Substitutions in an antibody Fv against a DUF3106 protein

Target, a DUF3106 domain-containing protein from Alteromonadales: MKIRFAFLSLFIVVRGAVAASELGPPEGVSEEDWKAYLNLKKDRKAMLKKRFENELRIAPPLPPWKKHPDHQSGSMFWRMGVGEEYLTDYFSVYLKYASDDELKAYKLKYPAPRGWQDWYKEN

Starting Fv, numbered sequentially along each chain: VH: EVQLQESGPGLVQPSQSLSITCTVSGFILERYAIHWVRQSPGKGLEWLGVIQFYDRLEYNAAFISRLSISKDNSKSQVFFKMNSLQTNDTAIYFCVRSDRKNFPMDYWGQGTLVTVSA VL: DVLMTQTPLSLPVSLGDQASISCRSSQTLLDSDGYNYLEWYLQKPGQSPKLLIYKASNRFSGVPDRFSGSGSGTDFTLKISRVEAADLGVYYCFQIVQSPMTFGGGTKLEIK

All structures and changes in binding described here were predicted, not measured.

1. VH Arg31Lys + Phe103Ala was predicted to be tolerated, without gain, so the starting Fv remained the working design. Lys31 lay against target Tyr37 as arginine had, suggesting that either long side chain served. Ala103 gave up the ring's packing on target Arg79 and only grazed Met80.

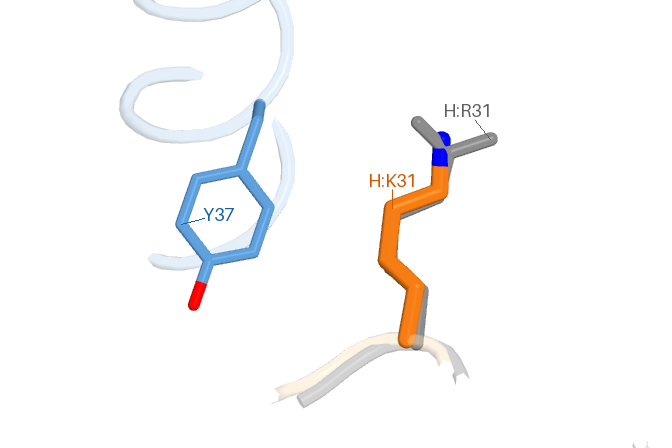
VH Arg31Lys beside target Tyr37, with the old side chain gray, the new one orange and the target blue. Here and below, any dashes link polar atoms that lie close in one sampled model; the text follows the consensus of the predictions, so the two can differ.

2. VH Arg56Met + Leu57Met performed on a par with the working design in silico and was not kept. In a shifted pose, Met56 extended its position's contact from target Leu87 to Thr88 and Trp119, while Met57 found no steady partner. The extra packing brought no predicted benefit.

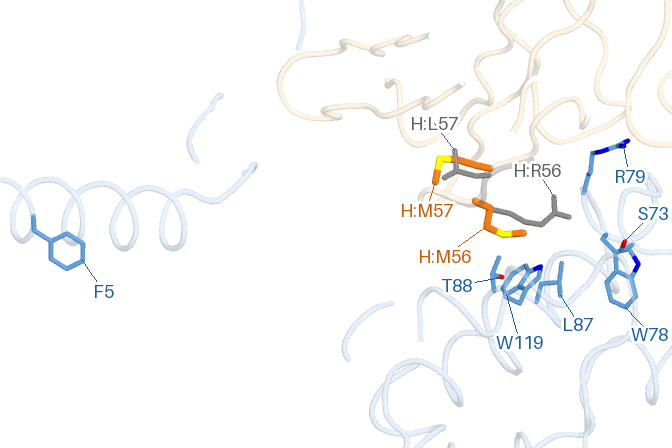
VH Arg56Met + Leu57Met near target Leu87, Thr88 and Trp119.

3. VH Ile28Val + Tyr54Phe + Glu58Asp was predicted to be severely damaging and was discarded. The variant could not be placed reliably, leaving only the old contacts as clues. Ile28 had nestled against target Val29, Trp34 and Tyr37, VH Tyr54 had hydrogen-bonded to target Arg44, and Glu58 had formed a salt bridge with target Arg79. Shorter side chains and a missing hydroxyl may have weakened these interactions.

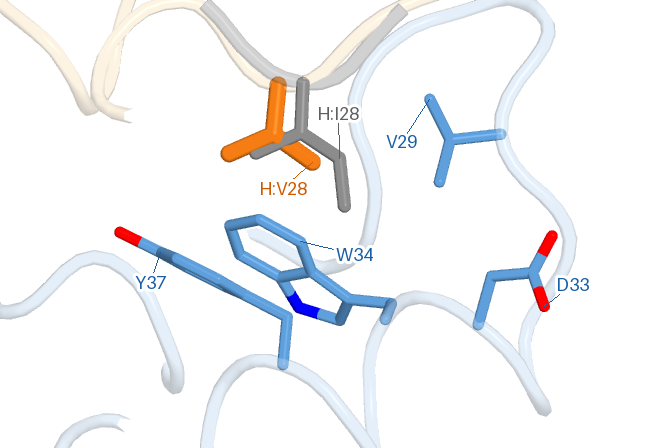
VH Ile28Val among target Val29, Trp34 and Tyr37.

4. VH Ile28Pro + Tyr54Phe + Lys101Arg greatly underperformed in silico and was dropped. Again, no dependable pose emerged. Lys101 had only brushed target Met80, so the better-connected positions 28 and 54 seemed likelier causes, especially as proline restricts a loop's backbone.

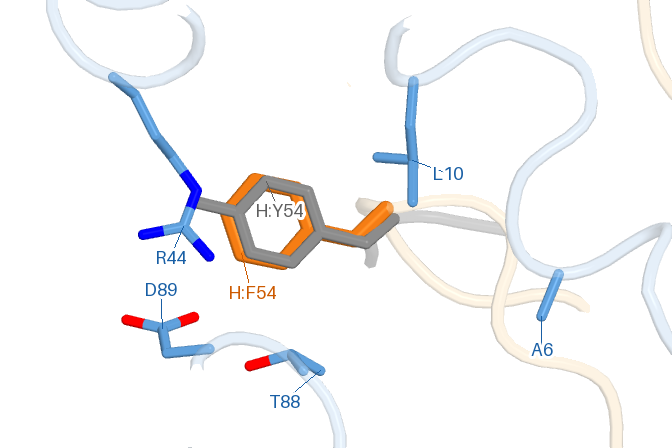
VH Tyr54Phe, overlaid on the earlier pose, near target Arg44 and Thr88.

5. VH Tyr54Trp + VH Tyr59Thr + VL Ser99Arg was predicted to destabilize the complex strongly and was rejected. Its pose was uncertain. Tryptophan may have been too bulky beside target Arg44 and Thr88, or arginine may have disturbed the backbone hydrogen bond between VL Ser99 and target Gly74. VH Tyr59 had lacked a steady contact.

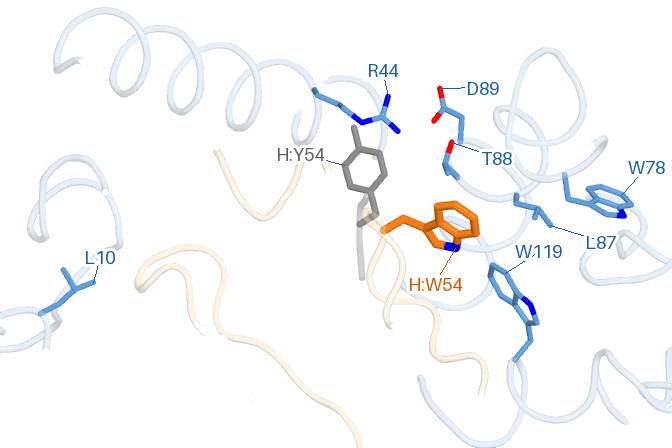
VH Tyr54Trp near target Arg44, Thr88 and Trp119.

6. With VH Ile28Val + VH Arg56Lys + VL Val97Leu, predicted binding diminished sharply, and the working design stood. No reliable pose was available to explain why. Arg56 had rested on target Leu87, and Val97 had shared a backbone hydrogen bond with target Met76. The recurrence of Ile28Val suggested, without proof, that the patch around target Trp34 needed isoleucine's full reach.

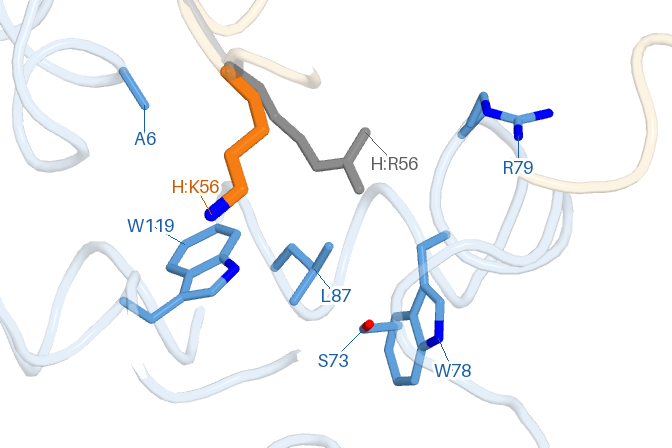
VH Arg56Lys, overlaid on the earlier pose, near target Leu87 and Trp119.

7. VH Phe53Tyr + Leu57Pro was predicted to boost binding greatly and became the working design. Phe53 had scarcely reached target Glu84, whereas Tyr53 packed against it and added a hydrogen bond, a natural pairing of hydroxyl and carboxylate. Pro57 made no steady contact but may have shaped CDR-H2. As the pose shifted, VH Tyr54 left target Arg44 for Trp119, whose backbone also accepted a hydrogen bond from VH Arg56. Neither substitution was tested alone.

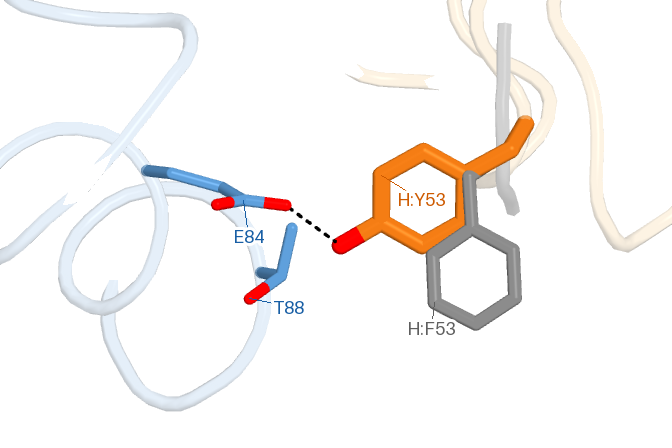
VH Phe53Tyr beside target Glu84 and Thr88.

8. VH Gly26Ala + Tyr53Gln underperformed the new working design in silico and was set aside. Ala26 preserved the backbone hydrogen bond to target Glu27, although neighboring VH Ser25 lost its packing there. Gln53 still hydrogen-bonded to target Glu84 but no longer packed against it, suggesting that the ring mattered too. The bond from VH Arg56 to target Trp119 also disappeared.

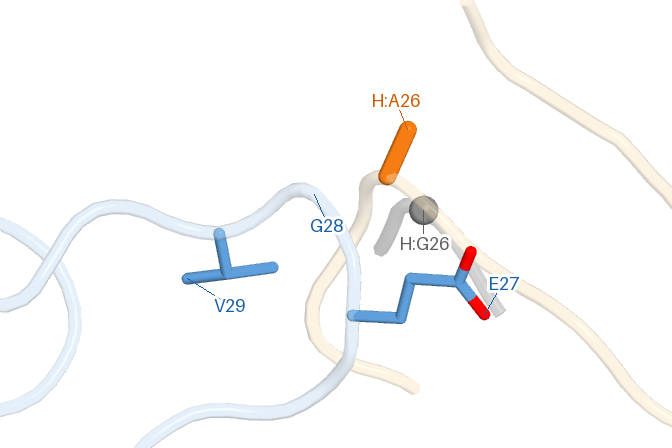
VH Gly26Ala beside target Glu27, Gly28 and Val29.

9. VH Tyr53Arg + VH Tyr59Ile + VL Tyr37Gln was predicted to be damaging and was not adopted. Arg53 formed a salt bridge with target Glu84 but lacked tyrosine's packing. Ile59 lost contact with target Asp118, while VL Gln37 still touched target Met76. Charge pairing, even with renewed contacts to target Arg79, apparently could not offset the removal of three aromatic rings.

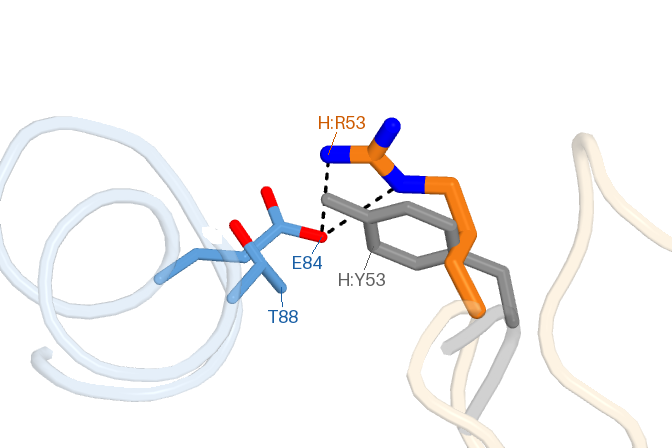
VH Tyr53Arg beside target Glu84 and Thr88.

10. VH Phe27Met + VL Tyr37Leu diminished predicted binding and was left behind. Met27, like phenylalanine, only skimmed the target, and Leu37 still packed against target Met76, so the contacts offered little explanation. Both rounds that replaced VL Tyr37 were consistent with methionine's liking for aromatic neighbors, though neither isolated that effect.

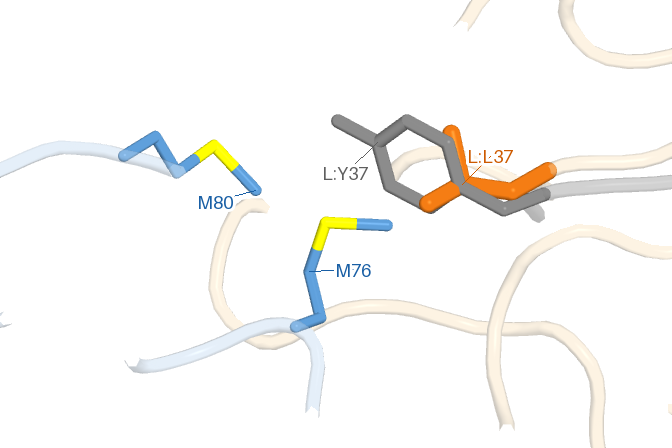
VL Tyr37Leu beside target Met76 and Met80.

11. VH Glu30Asp + VH Arg56Lys + VL Ser99Thr outperformed the working design in silico and replaced it. The shorter Asp30 retained the hydrogen bond to target Tyr37 and the salt bridge to Lys41. VH Lys56 stayed against target Trp119 but traded the hydrogen bond there for a salt bridge with Glu122. VL Thr99 regained a backbone hydrogen bond to target Gly74. Arg56Lys had also appeared in round 6, a reminder that a group's outcome cannot be assigned to each member.

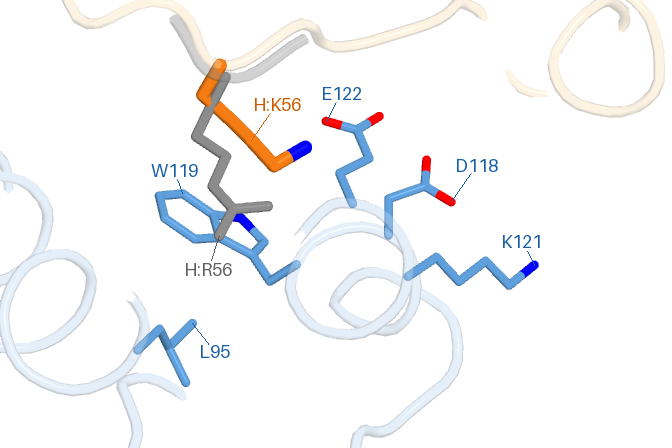
VH Arg56Lys near target Trp119 and Glu122.

12. VH Gly26Arg + Phe27Tyr + Tyr59Lys was predicted to be highly damaging and was discarded. Arg26 lost glycine's backbone hydrogen bond to target Glu27, and Tyr27 hardly touched the target. The pose moved, costing VH Ser25, Ile28 and Asp30 packing contacts. This loosening around CDR-H1 probably outweighed the new salt bridge from Lys59 to target Asp118.

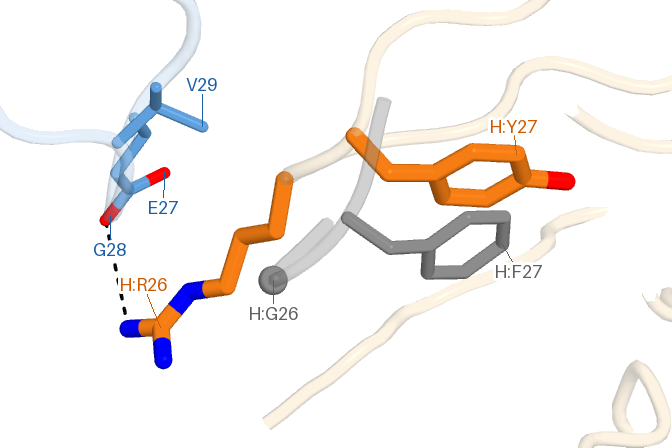
VH Gly26Arg + Phe27Tyr beside target Glu27, Gly28 and Val29.

13. VH Phe27Arg + VH Phe103Tyr + VL Met101Phe strongly destabilized the modelled complex and was rejected. Position 27 remained marginal to the interface, so its phenylalanine may instead have supported the loop. Phe101 gained packing on target Arg79, but the pose shifted, and VH Tyr103, VL Ile96 and VL Val97 no longer packed against target Met76. A new contact there from VL Asp31 was probably a poor replacement for that hydrophobic cover.

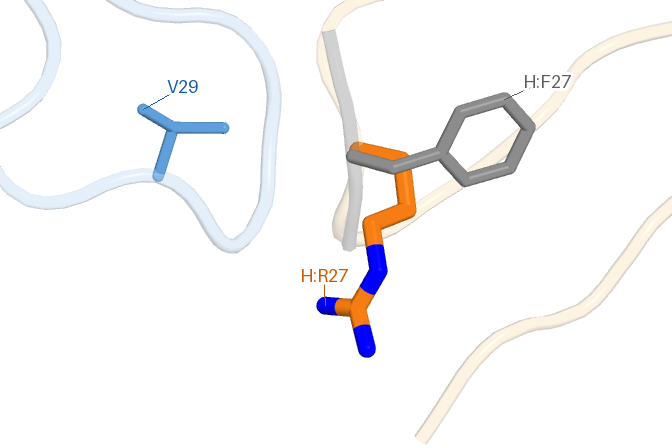
VH Phe27Arg beside target Val29.

14. VH Arg31Met + Lys56Gln + Ser98Asp was predicted to be advantageous and was carried forward. Met31 maintained packing on target Tyr37, and Gln56 stayed against target Trp119 while giving up the Glu122 salt bridge, so neither position appeared to need a positive charge. Asp98 made no steady target contact. Elsewhere, VH Tyr54, Tyr59 and Phe103 gained packing on target Trp119, Asp118 and Arg79, respectively, perhaps outweighing contacts lost by VH Lys101 and Asn102.

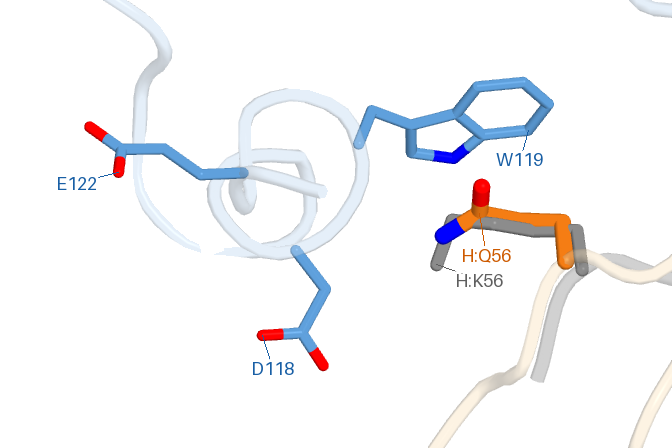
VH Lys56Gln near target Asp118, Trp119 and Glu122.

The best design came from round 14 and far outperformed the starting Fv in silico, with a confidently modelled interface. It carried VH Glu30Asp + Arg31Met + Phe53Tyr + Arg56Gln + Leu57Pro + Ser98Asp and VL Ser99Thr.

Its sequence: VH: EVQLQESGPGLVQPSQSLSITCTVSGFILDMYAIHWVRQSPGKGLEWLGVIQYYDQPEYNAAFISRLSISKDNSKSQVFFKMNSLQTNDTAIYFCVRDDRKNFPMDYWGQGTLVTVSA VL: DVLMTQTPLSLPVSLGDQASISCRSSQTLLDSDGYNYLEWYLQKPGQSPKLLIYKASNRFSGVPDRFSGSGSGTDFTLKISRVEAADLGVYYCFQIVQTPMTFGGGTKLEIK

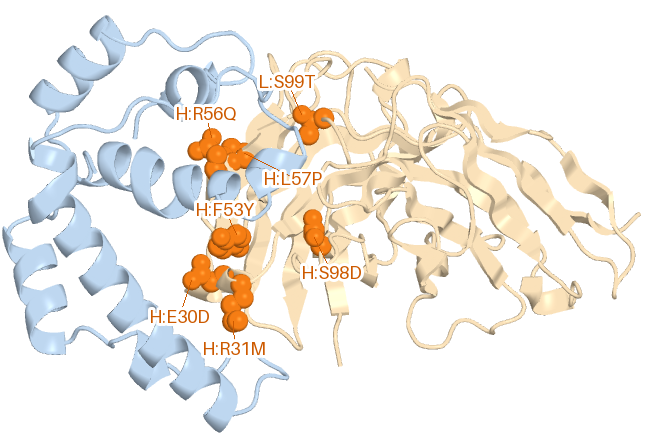
The final complex, with the target pale blue, the Fv pale orange and side chains differing from the start as orange spheres.

In VH CDR-H1, the predictions favor Gly26 bonded to the backbone of target Glu27, Ile28 against target Val29, Trp34 and Tyr37, an acid at 30 facing target Lys41, and a long side chain at 31 over target Tyr37. In CDR-H2, they favor Tyr53, accompanied by Pro57, for both packing and hydrogen bonding at target Glu84, with VH Tyr54 and a long side chain at 56 covering target Trp119. Target Met76 appears best served by aromatic and aliphatic neighbors (VH Phe103 and VL Tyr37, Ile96 and Val97), with the CDR-L3 backbone bonded to target Gly74 and Met76.

The predictions disfavor combinations that replace VH Phe27, Ile28, Tyr53, Tyr54 or VL Tyr37, put a bulky residue at VH 26, or gain a salt bridge at the expense of established packing.